Editing an antibody Fv against a DUF1508 domain-containing protein

The target, a DUF1508 domain-containing protein: MSSRKYTIKTWYSYNVFGADEHYCVGLYRDGKHINTWSYSTFLSSSLAHRRAEKRIAALRHTYDATVE

The starting Fv: VH: EVKLLESGPGLVQPSQTLSLTCTVSGFSLTSYGVSWVRQPPGKGLEWIAAINRGGIERYNSALKSRLSINRDTSKSQVFLKMNSLQTEDTAIYFCTRGTTDGTLDYWGPGTMVTVSS VL: DIQMTQSPPSLSASLGDKVTITCQASQDIHAVLAWYQQKPGKAPRQLIRYVSILHLGTPSRFSGSGSGRDFSFSISNVASEDIASYYCLQFFNGMTFGAGTKLEIK

Here is the predicted structure of the unmutated complex.
Amino acid sequence: MSSRKYTIKTWYSYNVFGADEHYCVGLYRDGKHINTWSYSTFLSSSLAHRRAEKRIAALRHTYDATVE
Amino acid sequence: EVKLLESGPGLVQPSQTLSLTCTVSGFSLTSYGVSWVRQPPGKGLEWIAAINRGGIERYNSALKSRLSINRDTSKSQVFLKMNSLQTEDTAIYFCTRGTTDGTLDYWGPGTMVTVSS
Amino acid sequence: DIQMTQSPPSLSASLGDKVTITCQASQDIHAVLAWYQQKPGKAPRQLIRYVSILHLGTPSRFSGSGSGRDFSFSISNVASEDIASYYCLQFFNGMTFGAGTKLEIK
């Protein structure tokens, strides 16, 4: 039947209000954007990455998503 | 309630320096950044400068040599200076609040600056 | 610097139409794009962040899509209160507004 393909992309952004990078996790369905989560590395880069990895794991479980 | 209010001279002459003040309430400048955006009459929006919650300044590269942004967090004020004004700097100047993820969520009503001899 | 090319510069629609506005970035900005509405004589207001996430209070007939360099914004069931100019904003690195699109109702 119709299958939906969920993909996960990650990137850094350098917004002008942070002194830091934001580590971002994007969810896409059939190439269309669904949602983005942004984690500031301002206080702790390792915490930001752990929160992002927890998000990715949840998305992989829920949507059977593949990481690009 | 989050509010931002711009104040400035209204009319200035070419070659003079523009000084604008943004007075904010309902949030701390140590928690959110502030940006200046201008709009010439009948034209689009142009980002000018920003200062983040830690005091780091960022500028539009085309205007950077003429700009200075700073703040007084205890007075809840952000200041913009622009040197060497020309008629094309005539615009409405807005201050707006920057979220930590980088968007502009609250805007002041803007203040008109006319550069004319 | 990241440039944003927004089109069309203006459009005219009938009530109930669906309209679409596009923005193209000069480089990959992933999903780091927002949309703003500015009614005549007023300050802009945020409608959408991260391509497709509605800001609180944005009617559901507003939508956004895209990724990478190519983005679109649509209004379904256009109403008279939608008379405004619309701007995309990239906030991936620095900030750059598109040139804007003026929507008129005929």

The site has two parts. The target's loop residues V16 and F17 sit against VH S35, W47, A50, N52, R58, L104 and VL M95. The target's strands, including W11, S13, H33 and T36, meet the VL loops. Numbering is sequential along each chain.

Every structure and effect on binding described here comes from computation, not experiment. Each round edits the parent, the best design so far.

What does VH G102->S + VL M95->L do? The glycine grazes target N15 and F17, while the methionine rests on V16 and F17.

Predicted affinity is about the same, and the parent stays. The serine finds no steady partner and the leucine keeps only target V16. VH T100 trades a hydrogen bond for extra packing, so gains and losses may cancel.

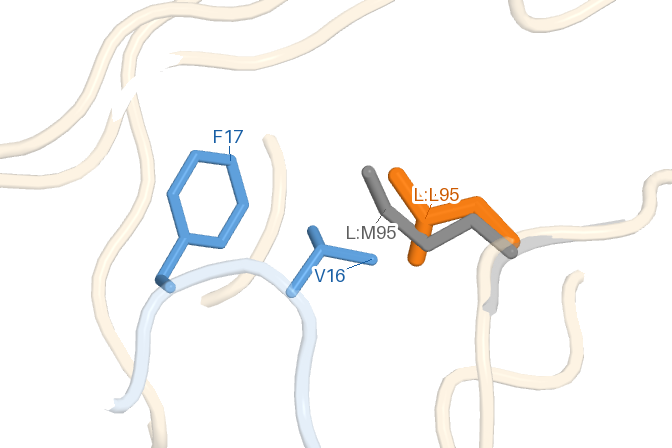
VL M95->L near target V16 and F17, with the old side chain gray, the new one orange and target residues blue. In every panel, a dashed line is a polar contact in that particular model; the description keeps to bonds found in a majority of the models.

How does VH G102->A + VL A31->V fare? The glycine lies at the edge of target N15 and F17, and VL A31 sits against W11 and H33.

The predicted effect is negative, so neither edit is kept. The complex cannot be modelled reliably, leaving no contacts to explain why.

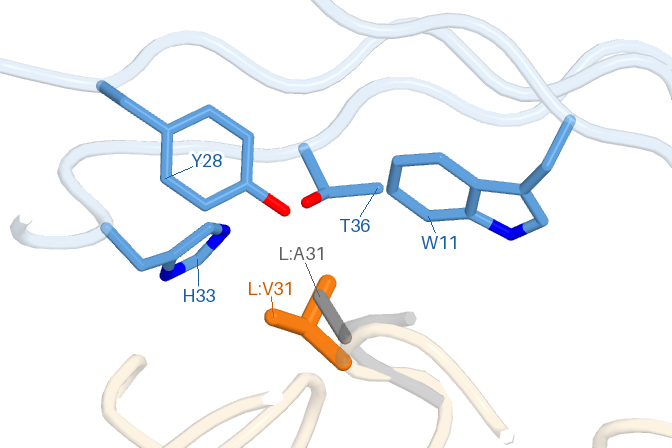
VL A31->V with target W11, Y28, H33 and T36.

What follows from VH R53->F + VL F92->Y? The arginine only brushes target F17, S40 and F42. VL F92 lies on target S13 and pairs backbones with Y14.

Predicted affinity is higher, and this becomes the parent. VH F53 packs against target A19 and F42, while VL Y92 adds packing on target Y14. Either ring may help by covering more surface.

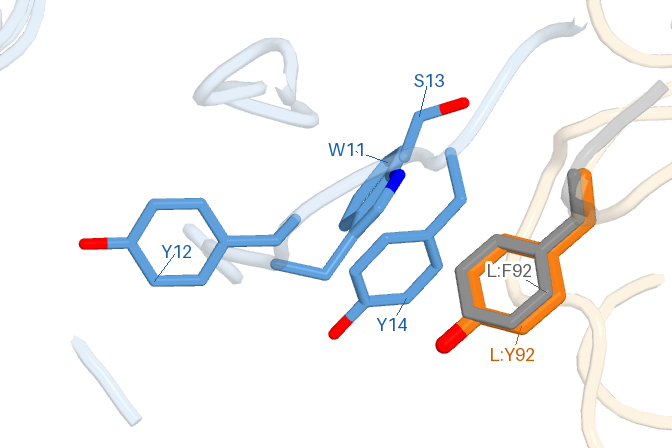
VL F92->Y beside target W11, Y12, S13 and Y14.

What about VL V32->E + VL F91->Y? The valine touches target W11, and the phenylalanine skims S13 and N15.

The design is predicted to bind more tightly, and both edits carry forward. VL E32 packs against and hydrogen-bonds to target W11 and S13, while VL Y91 stays peripheral. Hydrogen bonds also appear to the target backbone at N15, G31 and H33. Glutamate plausibly suits this spot because it can accept bonds from both an indole NH and a hydroxyl.

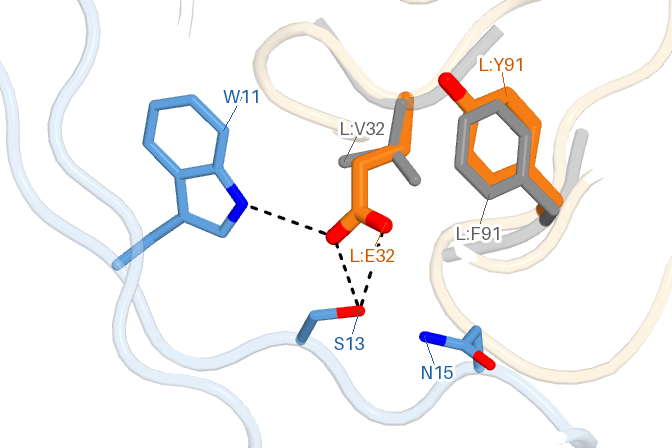
VL V32->E + VL F91->Y with target W11, S13 and N15.

Where does VH T100->S + VL E32->T lead? The threonine's backbone bonds to target N15, and the glutamate holds W11 and S13.

Predicted affinity is lower, and the parent stands. VH S100 preserves its bond, but VL T32 bonds only to target W11, and the three recently gained backbone bonds vanish. Threonine is probably too short to bridge both partners.

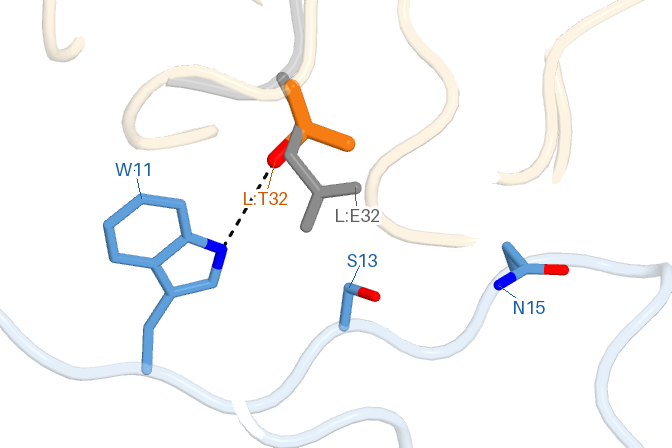
VL E32->T near target W11, S13 and N15.

What happens with VH N52->S + VL I53->V? The asparagine lies against target F17 and bonds to the G18 backbone. The isoleucine covers target H33 and N35.

This variant is predicted to bind more weakly and is dropped. The serine loses the bond to target G18, the valine scarcely reaches N35, and VL G66 loses its backbone bond with target H33. Lost reach at either position could be responsible.

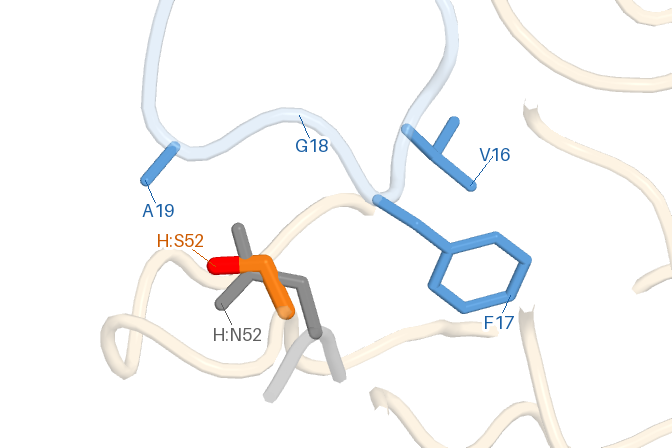
VH N52->S alongside target V16, F17, G18 and A19.

How does VH T100->I + VL S52->N compare with the parent? The threonine's backbone bonds to target N15, and the serine bonds to both the backbone and side chain of H33.

The predicted effect is positive, making this the new parent. VL N52 bonds to target H33 and the I34 backbone, whereas VH I100 only grazes target N15 and H22. The longer amide may fit the strand better, but the contacts show no benefit from isoleucine.

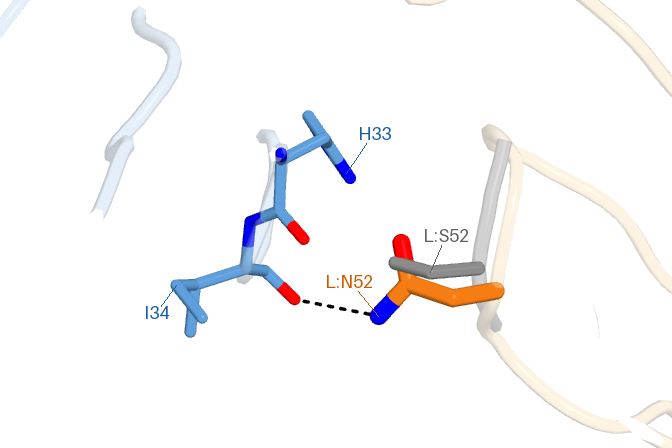
VL S52->N with target H33 and I34.

What comes of VL Y50->F + VL Y92->N? VL Y50 touches target T36 and bonds through its backbone to H33. VL Y92 spreads over target W11, S13 and Y14 and pairs backbones with Y14 and N15.

Predicted affinity is lower, so both are discarded. VL F50 keeps the same contacts, while VL N92 retains the backbone bonds but loses the packing. The missing ring is the likelier cause.

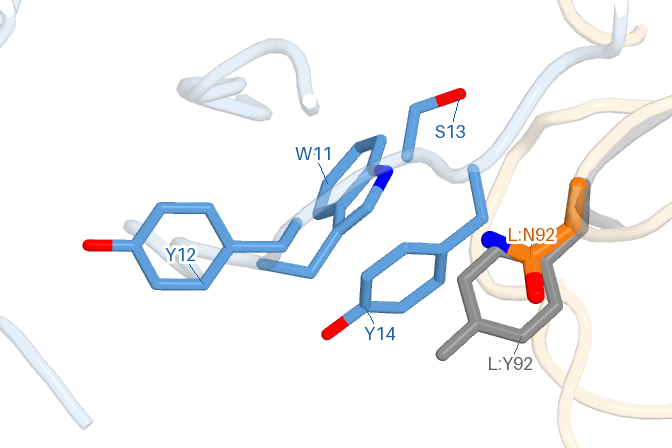
VL Y92->N beside target W11, Y12, S13 and Y14.

What is the effect of VH I56->G + VL Y91->F? The isoleucine rests on target A19, and the tyrosine brushes S13 and N15.

Predicted binding hardly changes, and the parent remains. The glycine gives up target A19, and the phenylalanine is as peripheral as the tyrosine. This suggests that the earlier gain from VL V32->E + VL F91->Y owes more to the glutamate.

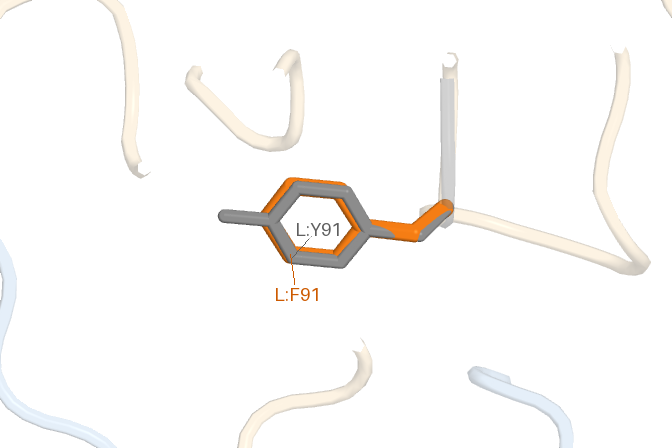
VL Y91->F, with no target residue close enough to draw.

And VH I56->G + VL G94->T? The isoleucine contacts target A19, while VL G94 lightly touches target Y14 and V16.

The predicted effect is about neutral, and neither is adopted. Contact with target A19 disappears again and the threonine adds nothing firm, so the VH I56 side chain looks dispensable.

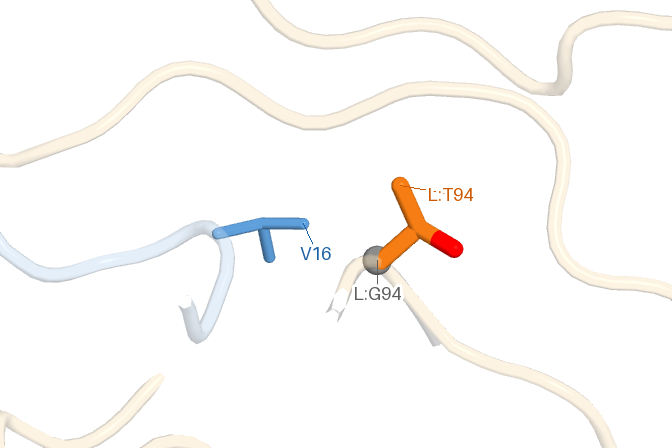
VL G94->T near target V16.

How does VH R58->W + VL Y91->H turn out? The arginine lies against target V16, and the tyrosine skims S13 and N15.

The pair is predicted to bind more weakly and is set aside. The tryptophan keeps target V16 and adds a bond to its backbone, and the histidine stays marginal. VL G66 loses its bond with target H33, but these mixed changes offer no clear explanation.

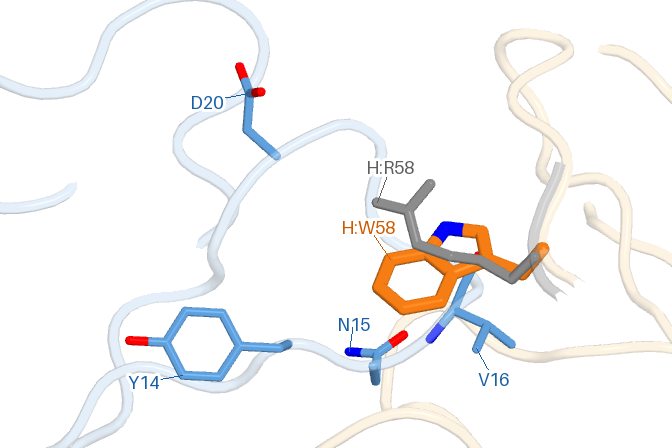
VH R58->W with target Y14, N15, V16 and D20.

What if two starting residues return, as VH F53->R + VL N52->S? The phenylalanine meets target F42, and the asparagine bonds to H33 and I34.

The predicted effect is negative, and the parent holds. The arginine has no steady partner and the serine misses target I34. Either loss could matter, consistent with the rounds that introduce those contacts.

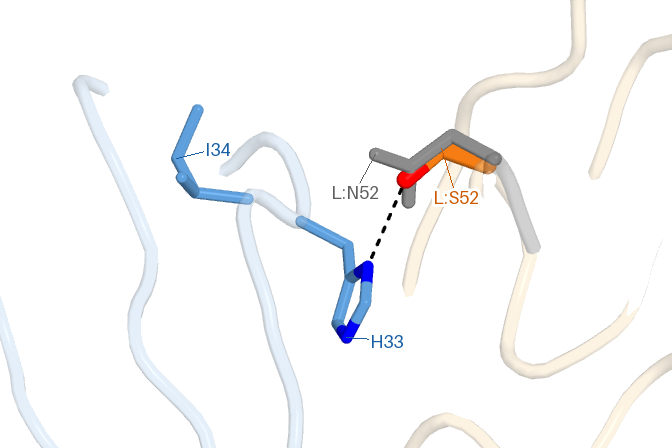
VL N52->S beside target H33 and I34.

What does VH G98->L + VH G102->S bring? Both glycines graze target F17, and VH G102 also grazes target N15.

Predicted affinity is lower, and the edits are dropped. The leucine packs against target V16 and F17, and the serine against N15, but VH S35 and L104 lose target F17. Since this serine is tolerated in the first round, the leucine may be crowding an already filled pocket.

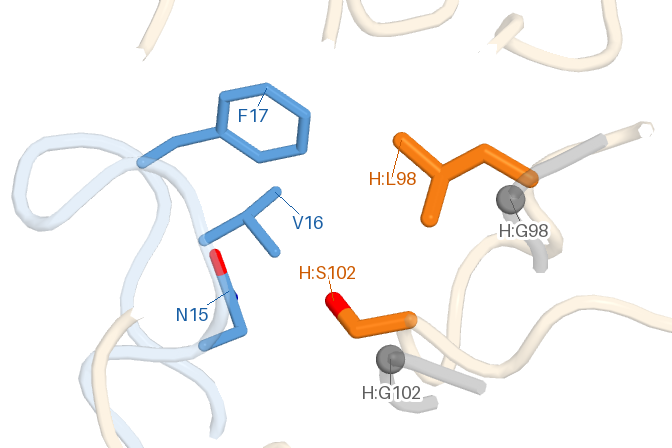
VH G98->L + VH G102->S around target N15, V16 and F17.

How about VH G102->N + VL V51->G? The glycine brushes target N15 and F17, and the valine leans on H33.

This design is predicted to bind more weakly, so the parent stays. The asparagine bonds to target N15 and H22, but VL G51 loses H33, and VL A31, E32 and G66 each lose a strand contact. Loosening the strands may outweigh the new bonds.

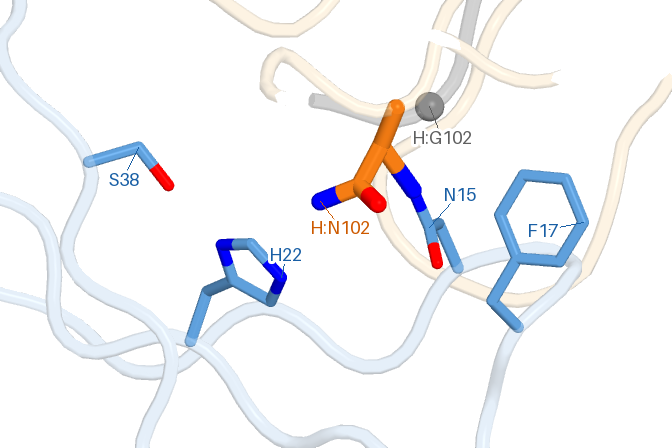
VH G102->N with target N15, F17, H22 and S38.

What results from VL Y50->T + VL N93->G? The tyrosine touches target T36 and bonds through its backbone to H33, while the asparagine rests on Y14.

Predicted affinity is roughly unchanged, and the parent is retained. The threonine keeps the bond and packs against target H33, while the glycine loses Y14. VH F53 and VL Y92 also shed packing, perhaps offset by a new backbone bond from VH I100 to target N15.

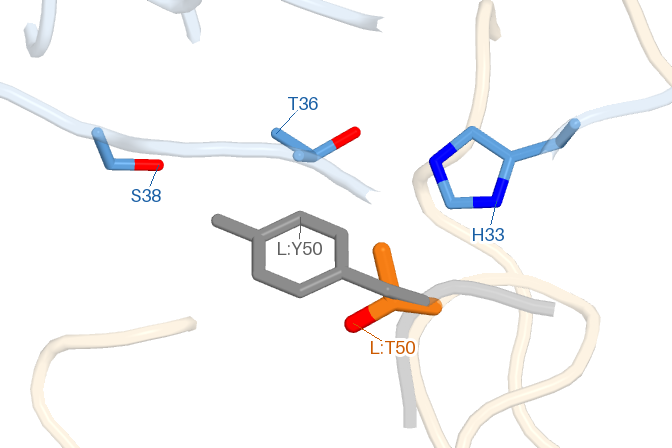
VL Y50->T near target H33, T36 and S38.

The best design comes from round seven and carries VH R53->F + VH T100->I + VL V32->E + VL S52->N + VL F91->Y + VL F92->Y. Its interface is confidently modelled, and its predicted affinity is far higher than that of the starting Fv.

Its sequence: VH: EVKLLESGPGLVQPSQTLSLTCTVSGFSLTSYGVSWVRQPPGKGLEWIAAINFGGIERYNSALKSRLSINRDTSKSQVFLKMNSLQTEDTAIYFCTRGTIDGTLDYWGPGTMVTVSS VL: DIQMTQSPPSLSASLGDKVTITCQASQDIHAELAWYQQKPGKAPRQLIRYVNILHLGTPSRFSGSGSGRDFSFSISNVASEDIASYYCLQYYNGMTFGAGTKLEIK

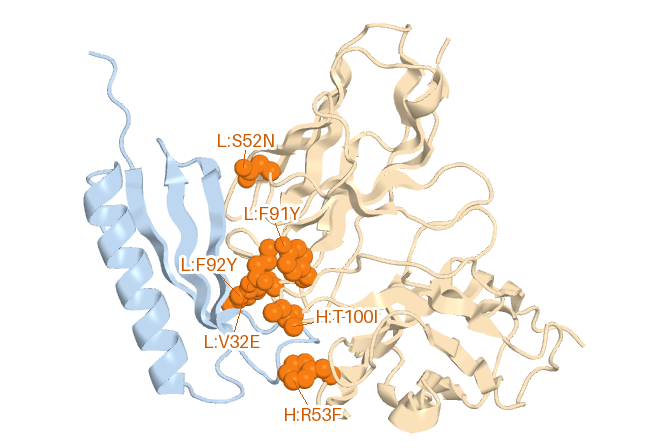
The final complex, with the target pale blue, the binder pale orange and side chains that differ from the start as orange spheres.

The predictions favor a binder that cups the target's V16 and F17 in a largely nonpolar pocket, lined by VH S35, W47, A50, N52, L104 and VL M95, while hydrogen-bonding along its strands. They favor glutamate at VL 32 for target W11 and S13, asparagine at VL 52 for target H33 and I34, tyrosine at VL 92 over target W11, S13 and Y14, and an aromatic ring at VH 53 against target F42.

Because the edits come in pairs, each preference is an inference. On that footing, the predictions argue against bulk at VH 98, shorter side chains at VH 52 or VL 32, 51, 53 and 92, and new loop contacts gained at the expense of those around target H33.